Student: The target is small ribosomal subunit protein bS6 from Bacteroidota, possibly just one domain of it. The site in question spans several strands, nearby loops and a helical stretch.

Target sequence: MSNYEIVFLANPVLSDQQLDETSNKYLDFLKTKKSEVVNFESWGLKKLAYPIQNKTTAFYFLIEIKTEEVSGLSELEILFKRDERVLRWLVTKMDKHAVDYAVSRIKRLKKNKEESKK

Starting minibinder, 69 residues: GEPAAILRANLGRFVLEFGSSASDESDLPKFLRRFRSEAREMGVSEDEIDEVEAELKEKIKKFFSQENQ

Tutor: Every verdict on binding here comes from a prediction, so structures and outcomes alike are computed rather than measured.

Student: What's the predicted effect of G19M with E38R on binding?

Tutor: Strongly positive, and this mutant becomes the incumbent, our best so far. The starting binder cannot be placed reliably. Now Met19, in binder helix 1, rests against target Leu48 and Tyr60, while its backbone hydrogen-bonds to Tyr60 and the Ala49 backbone. Arg38, in binder helix 2, makes no lasting contact. Replacing glycine with a flexible hydrophobic side chain probably matters more, but the swaps come together.

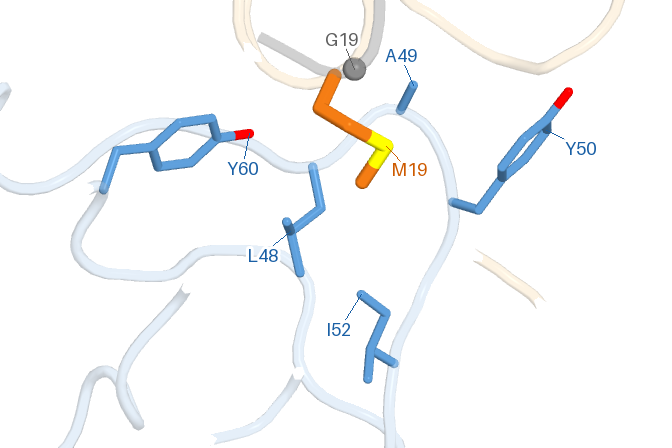
G19M, with the old residue gray, the new orange, and target Leu48, Ala49, Tyr50, Ile52 and Tyr60 blue. Only one of the repeated predictions is pictured each time, with dashes for its possible hydrogen bonds; the description keeps to bonds found in a majority of the models.

Student: Briefly: F18Y and binding?

Tutor: No real effect is predicted. Phe18, in helix 1, only grazes target Ala49. Tyrosine lies against target Ala49 and Tyr50 and hydrogen-bonds to the latter. The contacts don't explain why that brings no gain. Phe18 stays.

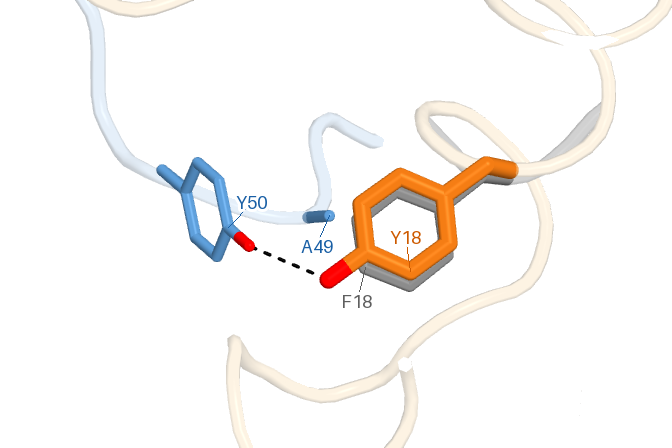
F18Y beside target Ala49 and Tyr50.

Student: Is F64M favourable or unfavourable for binding?

Tutor: Favourable in the prediction, so it is kept. In helix 3, both residues lean on target Tyr50. The backbone hydrogen bond at this position switches from target Arg88 to Tyr50, and binder Gln66 picks up a backbone bond to Arg88. Flexible methionine may let this end of the helix settle better.

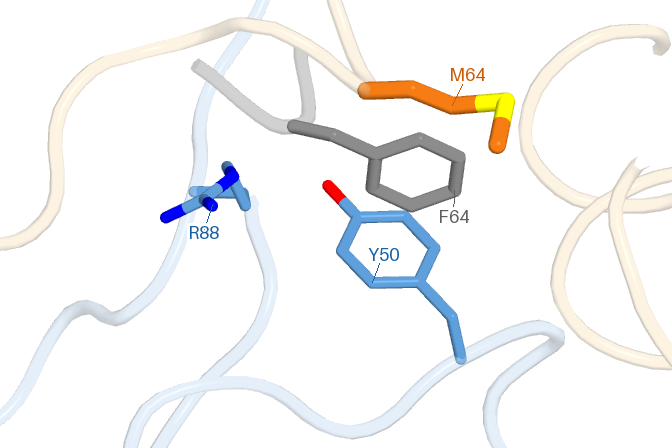
F64M with target Tyr50 and Arg88.

Student: What do E2I and R8K do to predicted binding?

Tutor: Little, so the incumbent stands. In helix 1, glutamate and isoleucine alike sit against target Tyr101, while Lys8 gives up only Arg8's faint touch on target Asp95. Neither position seems very selective.

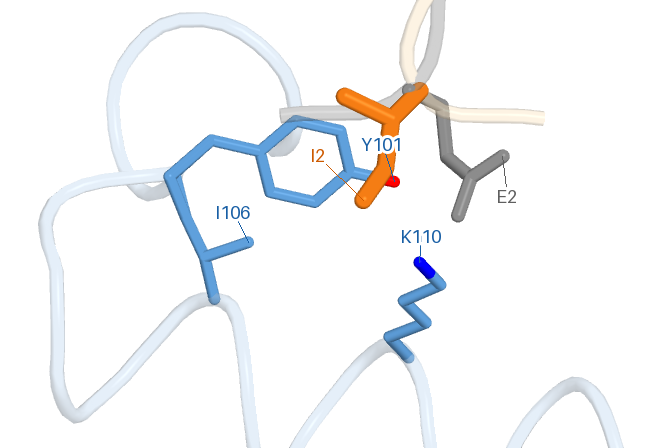
E2I, with the old binder laid onto the new pose, near target Tyr101, Ile106 and Lys110.

Student: Briefly, A9L plus S20R?

Tutor: They impair predicted binding and are dropped. Both lie in helix 1. Leu9 loses alanine's light contact with target Glu5. Arg20 keeps serine's contacts with target Lys46 and Tyr60 and reaches Trp43, but puts a positive charge beside Lys46. Repulsion is plausible, though Leu9 may share the blame.

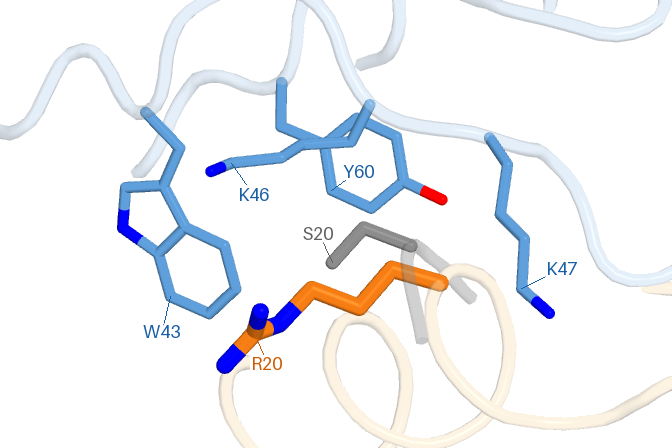
S20R among target Trp43, Lys46, Lys47 and Tyr60.

Student: Are M19Y and A22M favourable or unfavourable?

Tutor: Very unfavourable, as modelled, and neither is kept. Binder Tyr19 retains the backbone hydrogen bonds but stops packing against target Leu48 and Ala49, and binder Val15 comes off target Leu90. The binder's loop residue 22 stays peripheral either way. A rigid ring may fit poorly where methionine can bend.

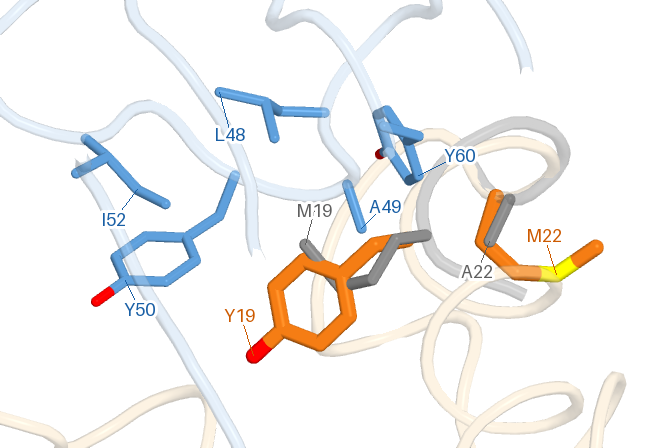
M19Y and A22M with target Leu48, Ala49, Tyr50, Ile52 and Tyr60.

Student: What's the effect of A5R with F63I?

Tutor: Negative for predicted binding, so the incumbent holds. Phe63, in helix 3, nestles against target Leu9, Arg88, Trp89 and Leu90. Isoleucine packs only against Arg88, though it adds a backbone bond to target Tyr50. In helix 1, position 5 trades a brush with target Ala98 for packing on His97. Other helix 1 contacts come and go, so the lost ring is only a suspect here.

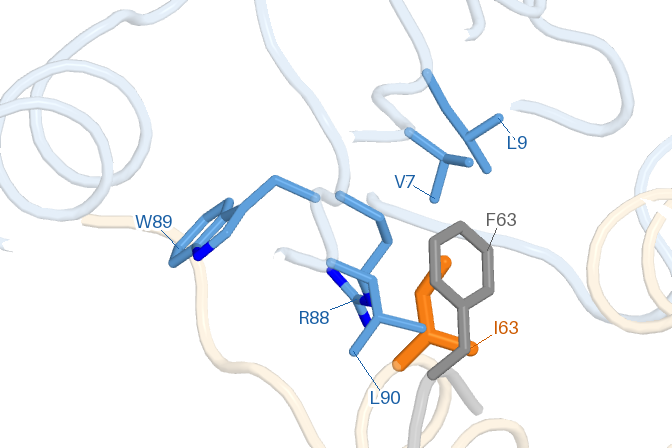
F63I facing target Val7, Leu9, Arg88, Trp89 and Leu90.

Student: In short, S23D with D24S and binding?

Tutor: They improve it in the prediction, and both carry forward. In the loop after helix 1, Ser23 merely skims target Lys47 and Ala49, whereas Asp23 forms a salt bridge with Lys47. Binder residue 24 grazes Ala49 before and after. Moving the negative charge along by one residue seems to give it a partner.

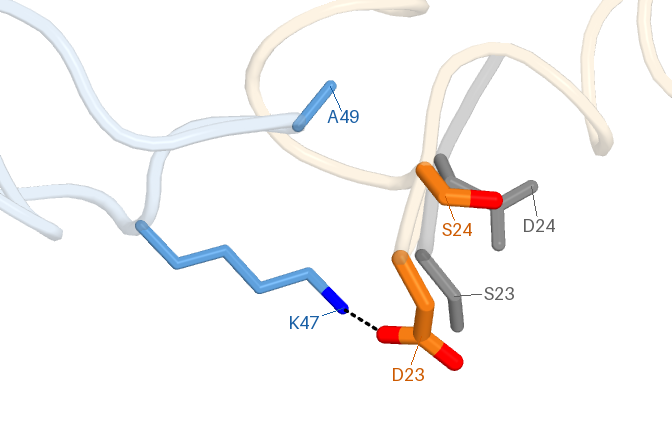
S23D and D24S beside target Lys47 and Ala49.

Student: Would you call E17L favourable or unfavourable?

Tutor: Neither; predicted binding looks unchanged, and Glu17 stays. In helix 1, glutamate hardly reaches target Trp43, while leucine packs against it. Binder Gln66 also gains a hydrogen bond to target Trp89. Why these additions earn nothing is unclear.

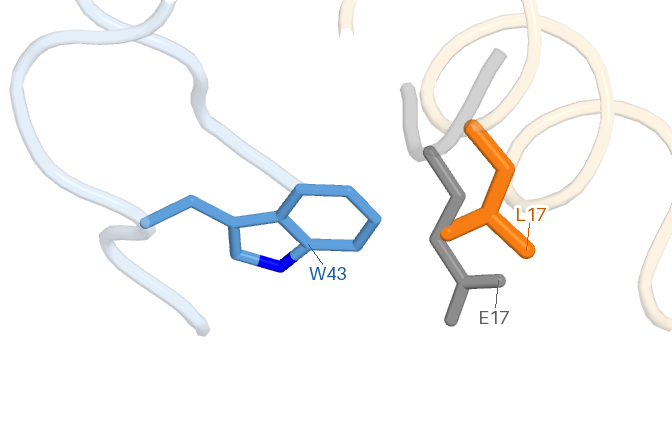
E17L next to target Trp43.

Student: What effect do S21E and F63S have on binding?

Tutor: A strongly negative one is predicted, so both are discarded. This mutant has no dependable placement. In the incumbent, Ser21 in helix 1 makes a backbone hydrogen bond to target Lys47, and Phe63 covers the patch around target Leu9 and Leu90. A small polar serine probably cannot replace that ring, although Glu21 could also hurt.

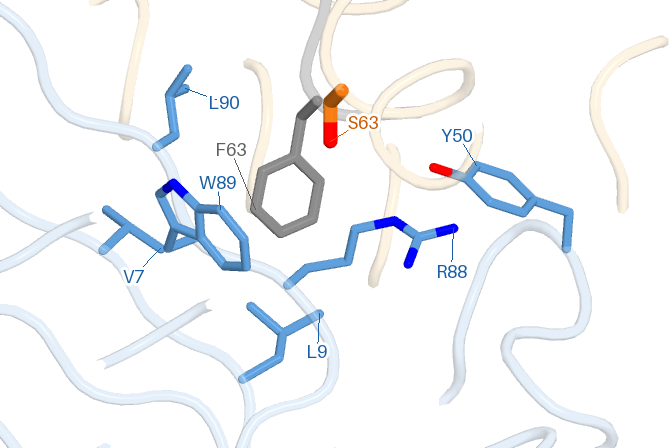
F63S with target Val7, Leu9, Tyr50, Arg88, Trp89 and Leu90.

Student: Briefly: G12K plus A22V?

Tutor: They badly impair predicted binding, and the incumbent remains. Gly12, in helix 1, has a backbone hydrogen bond to target Glu5, and binder Ala22 skirts target Lys47 to Ala49. The mutant cannot be positioned with confidence. The helix may pass too close to the target to fit lysine, but valine's share is unknown.

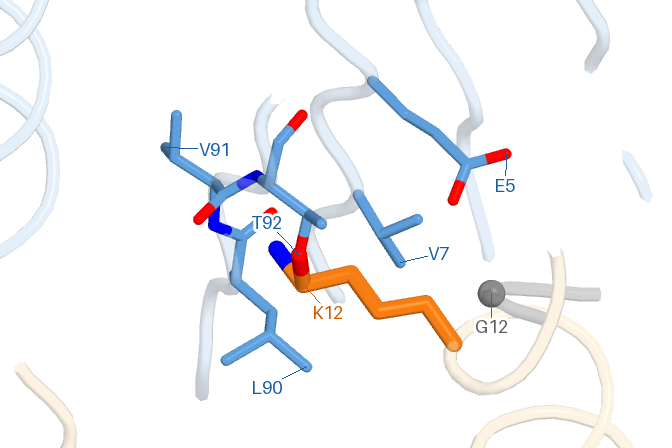
G12K near target Glu5, Val7, Leu90, Val91 and Thr92.

Student: Is N10L favourable or unfavourable?

Tutor: Unfavourable by prediction, so Asn10 stays. This helix 1 asparagine lightly touches target Glu5 and Arg105. Leucine finds no stable partner, and binder Arg13 stops packing against target Trp43. A polar side chain may better suit these charged surroundings.

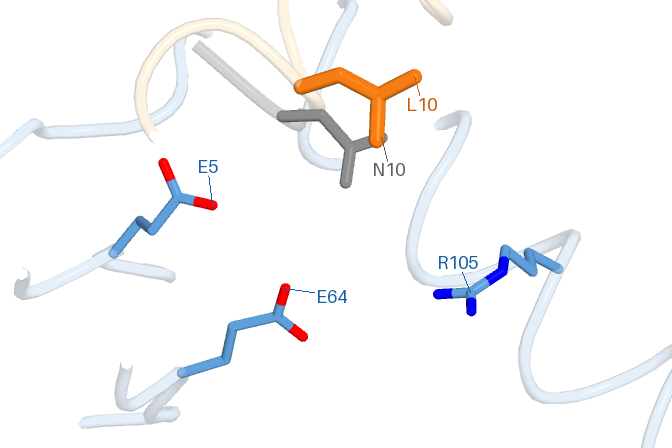
N10L with target Glu5, Glu64 and Arg105.

Student: What's the effect of G1I with M19L?

Tutor: Strongly negative for modelled binding, and neither survives. At the binder's tip, Ile1 meets target Asp100 and Tyr101, where glycine has no steady partner. Leu19 keeps its backbone bonds but loses packing against target Leu48 and Ala49, and binder Met64 loses its bond to target Tyr50. Tyr19 sheds the same packing, which suggests that unbranched methionine fits best, though neither replacement comes alone.

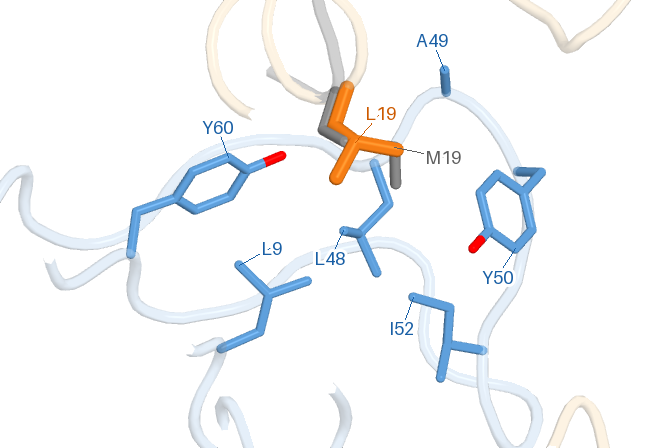
M19L among target Leu9, Leu48, Ala49, Tyr50, Ile52 and Tyr60.

Student: Briefly, A9S with E25P and binding?

Tutor: They are predicted to improve it, making a new incumbent. Ser9 keeps the packing that alanine now has against target Met94 and adds a hydrogen bond to the target's Asp95 backbone. In helix 2, Glu25 only brushes target Ala49, while Pro25 rests on Tyr50. A small hydroxyl suits an exposed backbone, and proline often sits well on aromatic rings, so either swap could contribute.

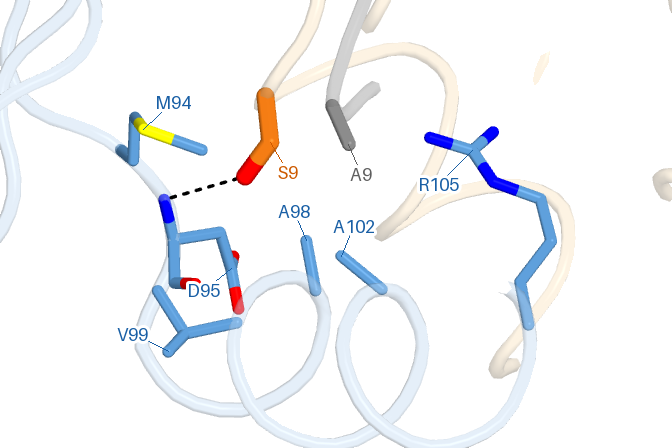
A9S near target Met94, Asp95, Ala98, Val99, Ala102 and Arg105.

Student: Is F63I on its own favourable or unfavourable?

Tutor: Unfavourable for computed binding, so Phe63 stays. Isoleucine holds on to target Arg88 but again loses Leu9, Trp89 and Leu90, and binder Met19 stops packing against target Ala49. New packing by binder Leu16, Phe18 and Lys62 does not compensate. This isolates the swap, and suggests the patch needs phenylalanine's reach and broad face.

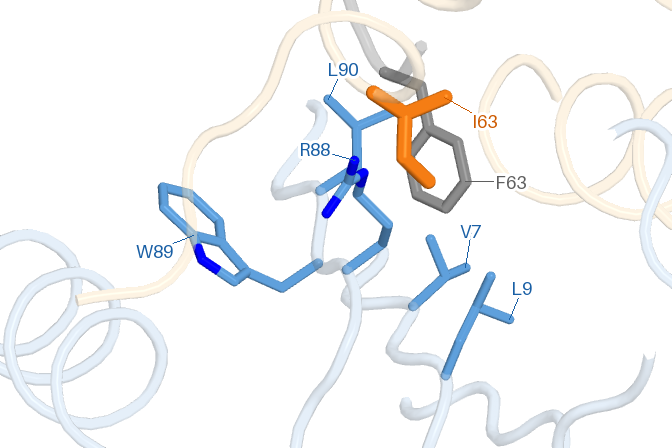
F63I beside target Val7, Leu9, Arg88, Trp89 and Leu90.

Student: The predicted effect of I6K with A22Q?

Tutor: Negative, and both are dropped. Ile6, in helix 1, lies against target Tyr101, a hydrophobic contact that lysine does not keep. Gln22 stays marginal like alanine, while binder Ser21 loses its backbone bond to target Lys47. Either loss could outweigh binder Phe18's new packing on target Ala49.

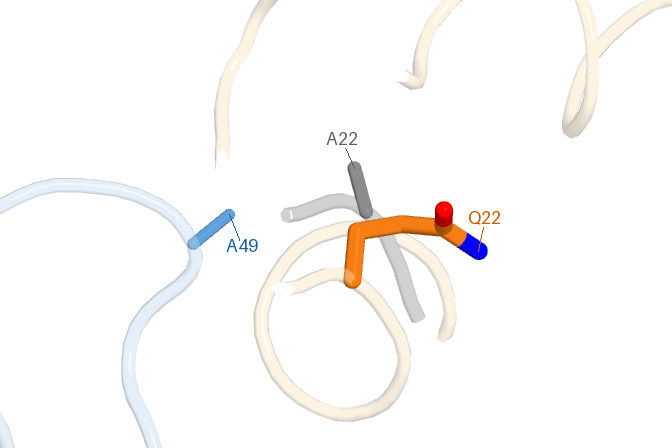
A22Q beside target Ala49.

Student: Briefly: R13P plus F63Y and binding?

Tutor: They severely impair it in the prediction, and the incumbent stays. No reliable complex emerges. Arg13, in helix 1, forms salt bridges with target Glu41 and Glu64, lies against Trp43 and Leu62, and makes a backbone bond to Glu5. Proline removes the charge and probably distorts the helix, while Tyr63 would bring a hydroxyl to a largely hydrophobic patch. Their effects cannot be separated.

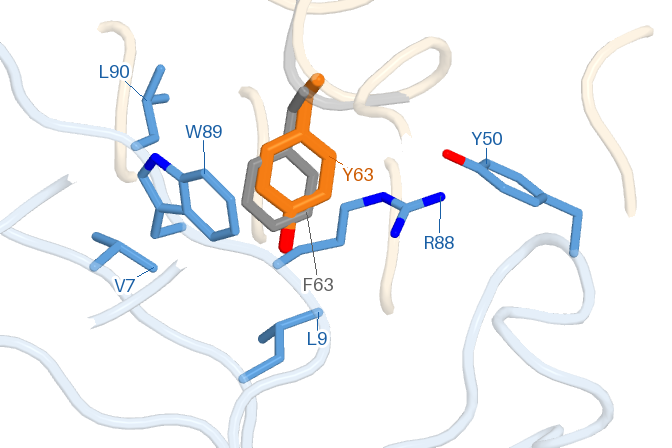
F63Y with target Val7, Leu9, Tyr50, Arg88, Trp89 and Leu90.

Student: Which design comes out best overall?

Tutor: The one carrying G19M, E38R, F64M, S23D, D24S, A9S and E25P. Its predicted binding is far better than the start's, and its interface is modelled with confidence.

Final sequence: GEPAAILRSNLGRFVLEFMSSADSPSDLPKFLRRFRSRAREMGVSEDEIDEVEAELKEKIKKFMSQENQ

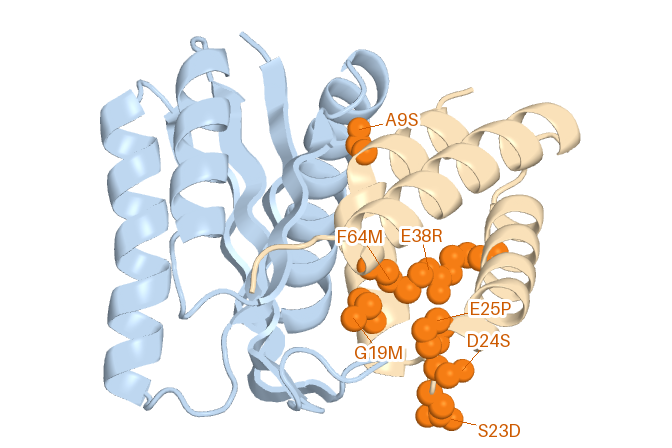
The whole final complex, with the target pale blue, the binder pale orange and side chains that differ from the start as orange spheres.

Student: So what does this target want from a binder?

Tutor: The predictions favour well-shaped hydrophobic side chains: Met19 against target Ala49, Tyr50 and Tyr60, and Phe63 across target Leu9, Arg88, Trp89 and Leu90. Binder Met64 and Pro25 also meet target Tyr50, binder Val15 and Leu16 cover the strands, and binder Ile6 lies on target Tyr101. Among these, single swaps directly support Phe63 and Met64.

Around that core, they favour matched polar groups: Arg13 for target Glu41 and Glu64, Asp23 for target Lys47, and a small Ser9 for the target's Asp95 backbone. They also favour keeping binder Asn10 and, less certainly, small residues at 12, 20 and 22.

They disfavour isoleucine at binder position 63 and leucine at 10. Paired swaps also caution against branched or aromatic residues at 19, proline at 13 and positive charge beside target Lys46. Extra contacts alone, as at binder positions 17 and 18, need not improve predicted binding.